A phenylalanine on a strand of the target, a BLUF domain-containing protein from Sphingomonadaceae, lies in a greasy patch between a sheet edge and a helix. The starting binder sets a strand along that edge and a helix across the patch. All structures and outcomes here are computed predictions, not measurements.

Target: MSNEMISSISYISTARAGLTDADFQAILEEASKRNETLGLTGLLTFNGLNFMQTLEGSKKSVGECIRLIEADRRHDGLVFFDRREIKHREFPDWRMAGIMVGQDRQHGKAQLDEILSAAEIAPETRKHFESFQSFGTPAQ

Starting binder: MSEKAKSFKKLIDAVEEAISKIDDDEPTSLSIKTPEGEMKIKGLTKKQLKRILKFLKDEYEYYLSLE

Structure prediction before any mutation:
């Protein structure tokens, strides 16, 4: 049966004012535990002002996670901009990778580039994170 | 125009319309759905919407270039 497709969604959102690097780490820890329980994998990025995430797993688990993401008060302005059905996970080793990117975050950029170089990452998914890296930084 | 490009255009048009109606720093609310995605916005400023718009436009231009 080919109905064992993986649901993949991507969104961008606006972080609450004053959200810190420590707050981002707390978000990653929560997401990692949830994803382990729900069988989800993905990549979450943060640039100081915006989040962007790609998340993949069963349709049921993705749907449940979307409800939790929509209720999370640490961000608002959710735009779900890509939804695909895929045969193989793009982030199979990542219950939730989290990367801070933007101005003066060369470690984050290098780490993201390494993750995105994996053979299983679709061009659309790679473009999403490349767009996120390039659209701006919080540095003024 | 592909369905993905159409979805991005619809989101872009909604954000641009909201920006055109906002007085400086006044929050706004938007809700819009497309086949490829949806937008739910509550309490964002014009500056924050312009950041989202920049991202959406970059994605939109990518999908146009594939045609």
């Amino acid at each position: 049966m080919s109905n064992e497709m993986i649901s993949s969604i991507s969104y961008i959102s606006t972080a609450r004012a004053g959200l810190t690097d420590a707050d981002f780490q707390a978000i990653l820890e929560e997401a990692s535990k949830r994803n382990e329980t729900l069988g989800l994998t993905g990549l979450l990025t943060f640039n100081g002002l915006n989040f962007m995430q790609t998340l993949e797993g069963s349709k049921k688990s993705v749907g449940e996670c979307i409800r939790l993401i929509e209720a999370d008060r640490r961000h608002d302005g959710l735009v779900f901009f890509d939804r695909r059905e895929i045969k193989h996970r793009e982030f199979p080793d990542w219950r939730m990778a989290g990367i801070m990117v933007g101005q003066d975050r060369q470690h984050g950029k290098a780490q993201l580039d390494e993750i995105l170089s994996a053979a299983e990452i679709a061009p659309e998914t790679r473009k999403h994170f490349e767009s996120f890296q390039s659209f701006g930084t919080p540095a003024q | 125009m592909s369905e993905k490009a159409k979805s991005f255009k619809k989101l872009i048009d909604a954000v641009e319309e909201a920006i055109s109606k906002i007085d400086d720093d006044e929050p706004t609310s938007l809700s819009i759905k497309t086949p490829e995605g949806e937008m739910k916005i509550k309490g964002l400023t014009k500056k924050q919407l312009k950041r989202i718009l920049k991202f959406l436009k970059d994605e939109y231009e990518y999908y146009l270039s594939l045609e």

Mutations are always in the binder, and each design is compared with the running best, initially the starting sequence.

## Design 1

Q: How does M39L+L44A+R51K fare?

A: It ranks far worse and is dropped. On the binder's strand, L39 still touches target V79, but A44 loses target T14 and only grazes G77. On its second helix, K51 retains target F135 but gives up arginine's contact with L49 and hydrogen bond to N50. These losses may matter, though no single mutation can be blamed.

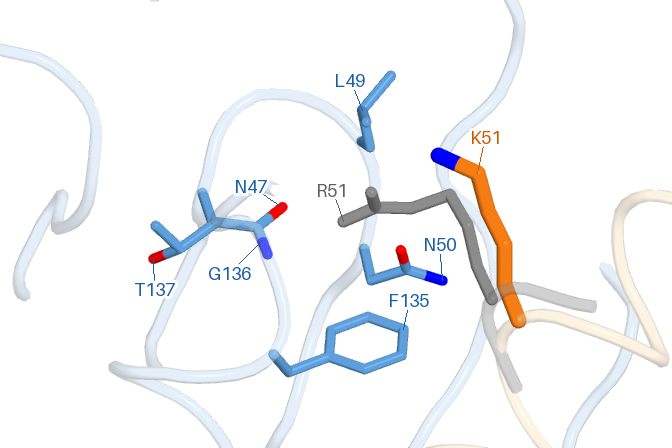
R51K near target L49, N50 and F135, with the old side chain gray, the new one orange and target residues blue. Only one of the repeated predictions is pictured each time, with dashes for its possible hydrogen bonds; the text goes by what most predictions agree on, which may be fewer bonds.

## Design 2

Q: What does K4H do in the first helix?

A: The ranking barely moves, so K4 stays. Lysine forms a salt bridge with target D82 but sits near the like-charged R84. Histidine gives up both and touches target E124, so the gains and losses may cancel.

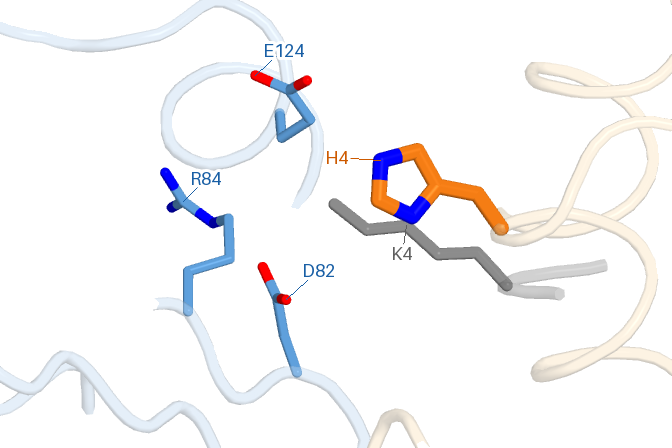
K4H with target D82, R84 and E124.

## Design 3

Q: What happens with Y62F in the second helix?

A: It ranks worse, and tyrosine is retained. Either ring rests on target K127, so local contacts do not explain the drop. Elsewhere, binder E38 loses its backbone hydrogen bond to target F80.

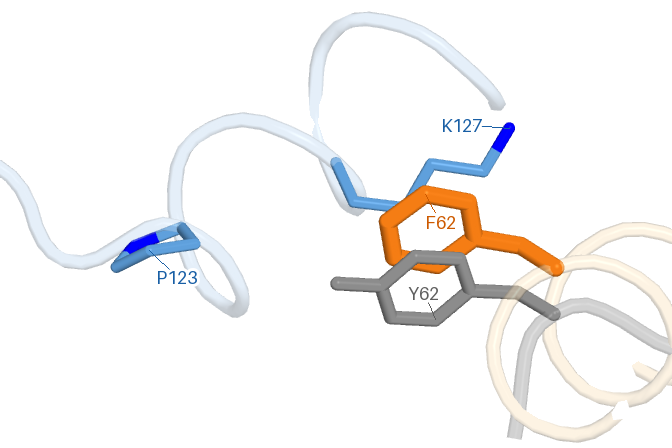
Y62F beside target P123 and K127.

## Design 4

Q: How does the second helix respond to L56Y+E59K+Y63E?

A: The combination ranks worse and is discarded. Y56 meets target V79 more fully than leucine does. K59 reaches target F81 and still hydrogen-bonds to H128, but loses S131. E63 replaces a ring lying against target E124 with a like charge, a plausible but unisolated cost.

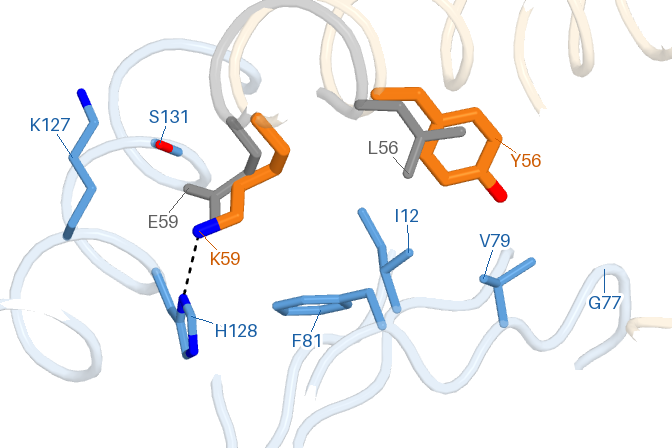
E59K and L56Y among target V79, F81, H128 and S131.

## Design 5

Q: What about E59L alone?

A: This ranks better and becomes the running best. Glutamate hydrogen-bonds to target H128 and S131, whereas leucine nestles against F81, K127 and H128. Binder Y63 now supplies a hydrogen bond to target H128. An uncharged, greasy side chain probably suits this spot beside an aromatic ring more than a carboxylate does.

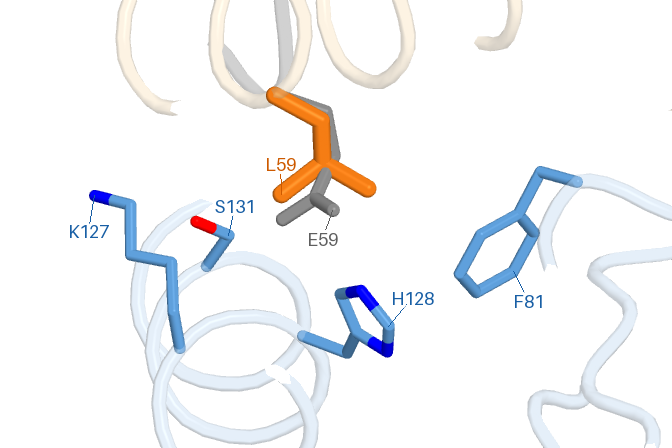
E59L with target F81, K127, H128 and S131.

## Design 6

Q: Where does L30E+G43N land?

A: About level with the running best, so neither is kept. Position 30, on the first strand, has no lasting target contact with either side chain. On the second strand, N43 just brushes target D76, which glycine does not engage.

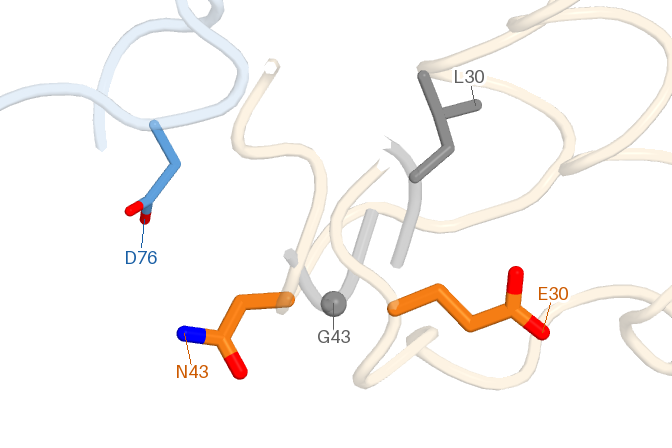
G43N and L30E, with target D76.

## Design 7

Q: What comes of the strand mutations I32V+K42V?

A: The ranking is essentially unchanged, and both are set aside. Valine generally suits strands, but neither position holds a steady contact with the target before or after.

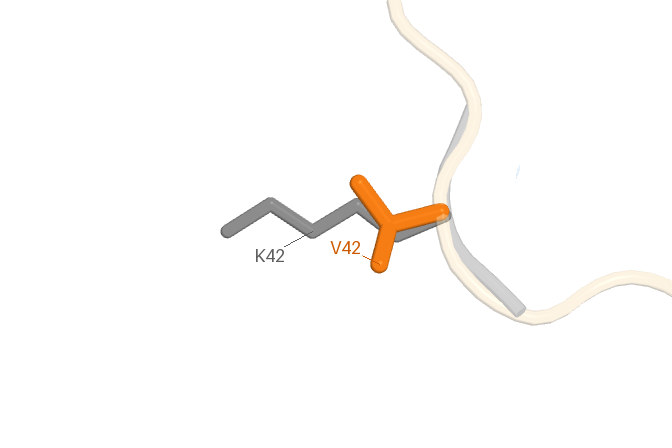
K42V, with no target residue close enough to draw.

## Design 8

Q: How does L44A do by itself?

A: It ranks about the same, and leucine stays. Alanine trades leucine's contacts with target T14 and G77 for a backbone hydrogen bond to D76. This hints that the drop in design 1 involves the other mutations, although the background now differs.

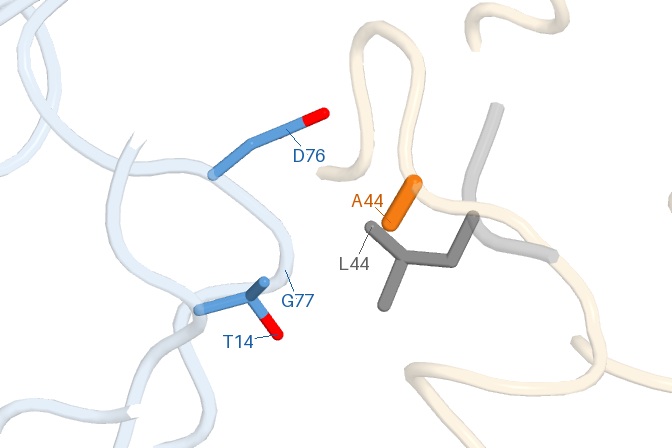
L44A near target T14, D76 and G77.

## Design 9

Q: What is the effect of D58E in the second helix?

A: There is no real change in rank, so D58 remains. Both acids form a salt bridge with target K127 and a hydrogen bond to S131. Glutamate also leans on S131, while binder L59 loses target K127. Either length seems to serve.

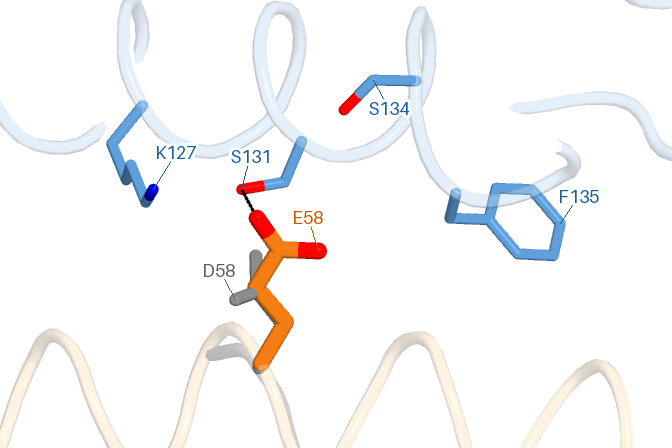
D58E with target K127, S131, S134 and F135.

## Design 10

Q: How does P27A+G43N compare?

A: It ranks better, and both are carried forward. Loop position 27 stays clear of the target either way. N43 gains a backbone hydrogen bond to target D76, and binder K40 recovers a salt bridge with target E70 lost in design 5. Since G43N brings no gain alongside L30E, the loop mutation may help indirectly, but neither is tested alone.

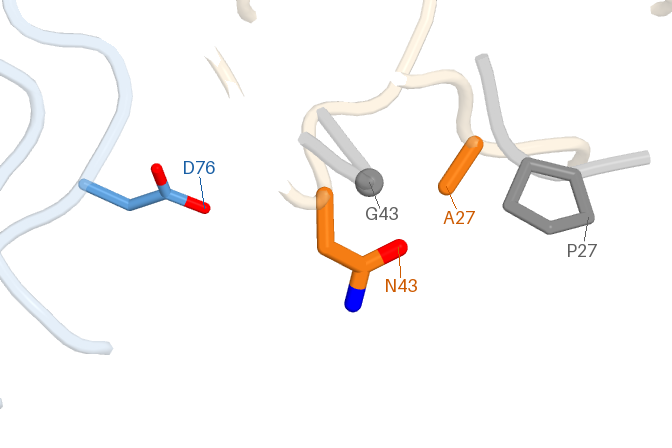
G43N and P27A, with target D76.

## Design 11

Q: What does E38L do on the second strand?

A: It leaves the ranking about where it is and is not adopted. Leucine removes a like charge near target E70, but also loses the backbone hydrogen bond to F80. Binder K40 lets go of target E70 and L78, while binder L11 gains target F81. Reduced repulsion may be offset by looser strand pairing.

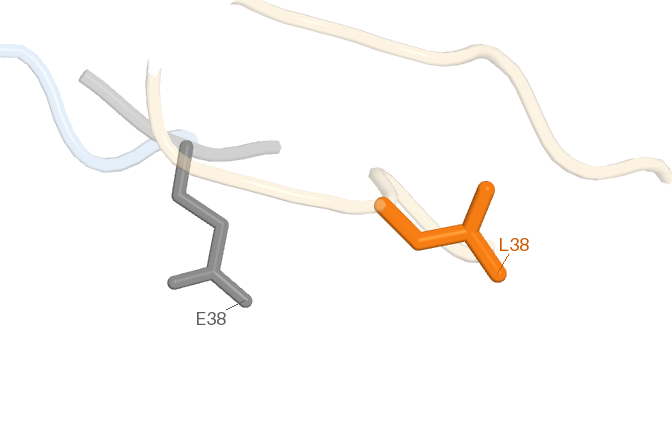
E38L, with the old binder overlaid on the new pose and no target residue near enough to draw.

## Design 12

Q: How does L44A fare in the present background?

A: Here it ranks better and joins the running best. Leucine touches target T14, D76 and G77, and alanine only G77. Binder L11 gains target V79 and F81, while binder E38 leaves both target F80 and the like-charged E70. The smaller side chain may let the strand settle differently along the sheet edge. Given design 8, that benefit appears to depend on the surrounding sequence.

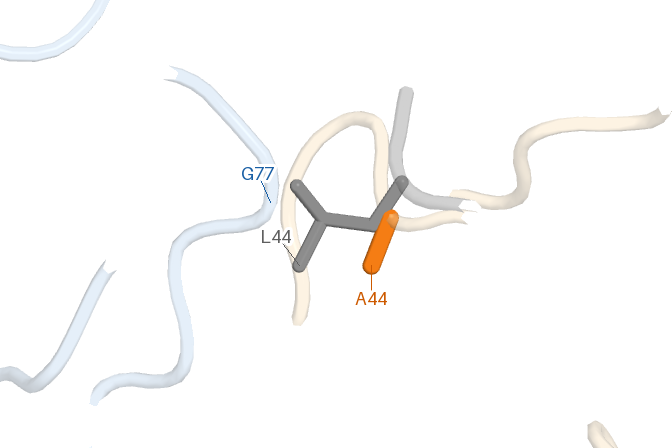
L44A beside target G77, with the old binder overlaid on the new pose.

## Design 13

Q: What results from E3K+K42V+Y63W?

A: The trio ranks better and becomes the running best. Position 3, in the first helix, has no steady target contact either way. Position 42, idle in design 7, now lies at the interface. Valine keeps lysine's contact with target E70 and backbone hydrogen bond to L78, adding packing against L78 and F80 and a backbone bond to G77. W63 still rests on target E124 but loses tyrosine's hydrogen bond to H128. Valine's snug fit is a plausible source of the gain, though the credit cannot be divided.

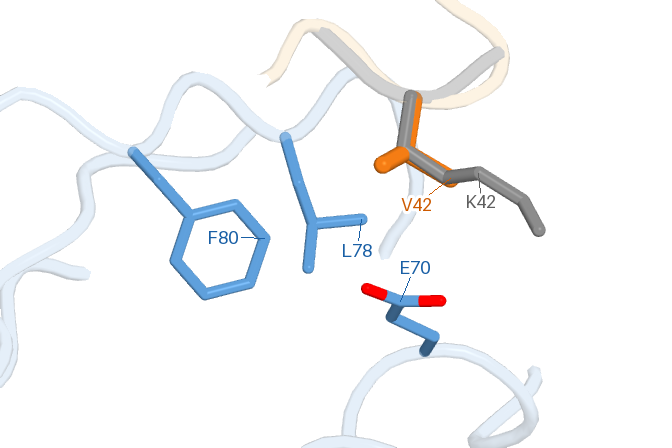
K42V with target E70, L78 and F80.

## Design 14

Q: What happens with I41Y on the second strand?

A: It ranks far worse, so isoleucine stays. Isoleucine only skims target L78 and V79, while tyrosine presses on G77 and V79. Binder M39 loses target F80, F81 and D82, and binder E38 returns to target F80 and the like-charged E70. The bulky ring seems to push the strand back toward its earlier alignment.

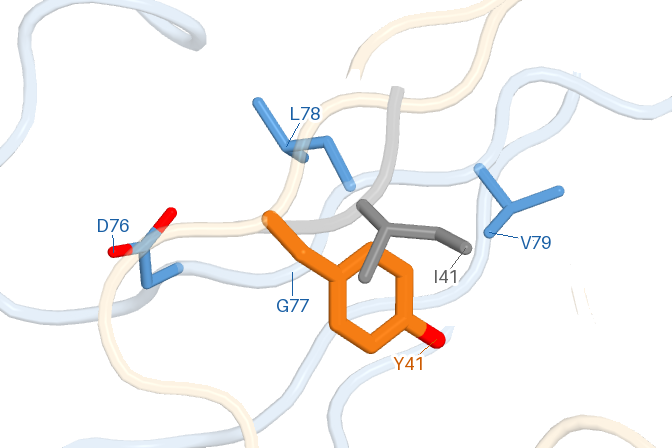
I41Y near target G77, L78 and V79, with the old binder overlaid on the new pose.

## Design 15

Q: How does A44L+Y62F turn out?

A: Far worse than the running best, and both are rejected. L44 regains target T14, and F62 touches target K127 just as tyrosine does. Binder L11 loses target V79, binder M39 loses target F80, and binder E38 again approaches target E70, suggesting the same strand shift. Both mutations may contribute, since one undoes design 12 and the other ranks worse in design 3.

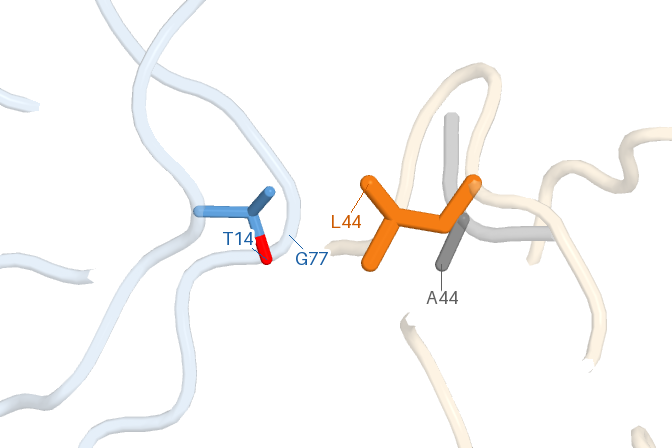
A44L with target T14 and G77, the old binder overlaid on the new pose.

## Design 16

Q: What does Q48M do in the second helix?

A: It makes little difference to the ranking, and Q48 is retained. Methionine keeps the contact with target T14 and adds D76, while binder V42 loses target F80. A greasier side chain offers no evident advantage here.

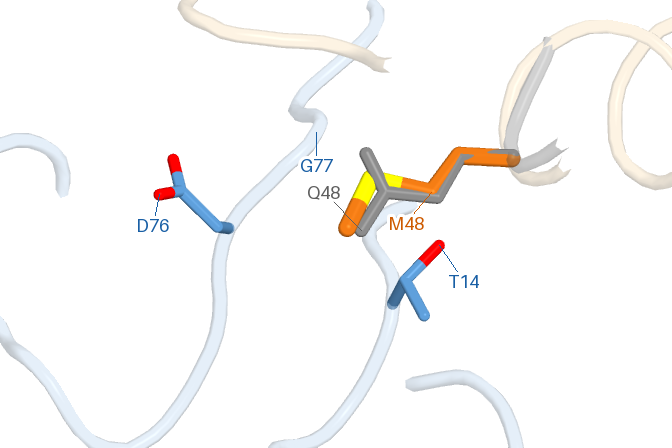
Q48M with target T14, D76 and G77.

## The overall best

Design 13 is the best overall. It carries E3K+P27A+K42V+G43N+L44A+E59L+Y63W and ranks far better than the start, with a confidently predicted interface.

Final binder: MSKKAKSFKKLIDAVEEAISKIDDDEATSLSIKTPEGEMKIVNATKKQLKRILKFLKDLYEYWLSLE

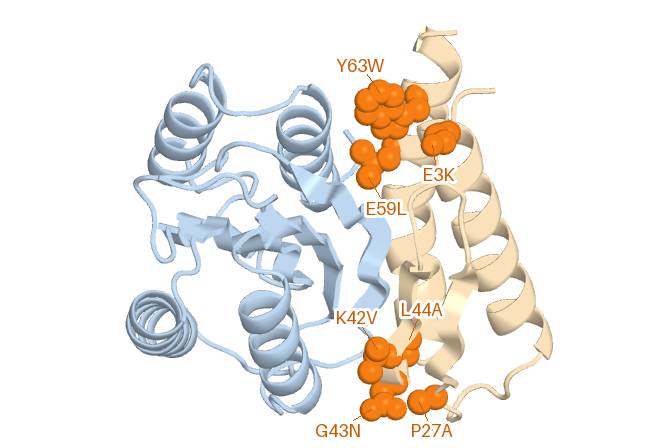
The final complex, with the target pale blue, the binder pale orange and side chains that differ from the start as orange spheres.

## What this target wants

The predictions favor hydrophobic cover around target F81, supplied by binder F8, L11, M39, F55, L56 and L59. Binder F55, never mutated, also spans target I12, M52, F132 and F135. At position 59, leucine is preferred to glutamate.

Along the sheet edge, they favor backbone pairing from binder K40, V42 and N43 to the target stretch from G77 to F80. Valine at 42 fits against target L78 and F80, and a small alanine at 44 suits this alignment.

Around the rim, the best model pairs opposite charges: binder K4 with target D82, binder K40 with target E70, and an acid at binder 58 with target K127. It also rests binder Y62 on target K127, binder W63 on target E124 and binder R51 on target F135.

The predictions argue against tyrosine at 41, phenylalanine at 62 and, once the strand has shifted, leucine at 44. Lysine at 51 and an acid at 63 are also suspect, though each is seen only in combination. Added contacts are not enough in these models if they disturb how the strand lies against the target.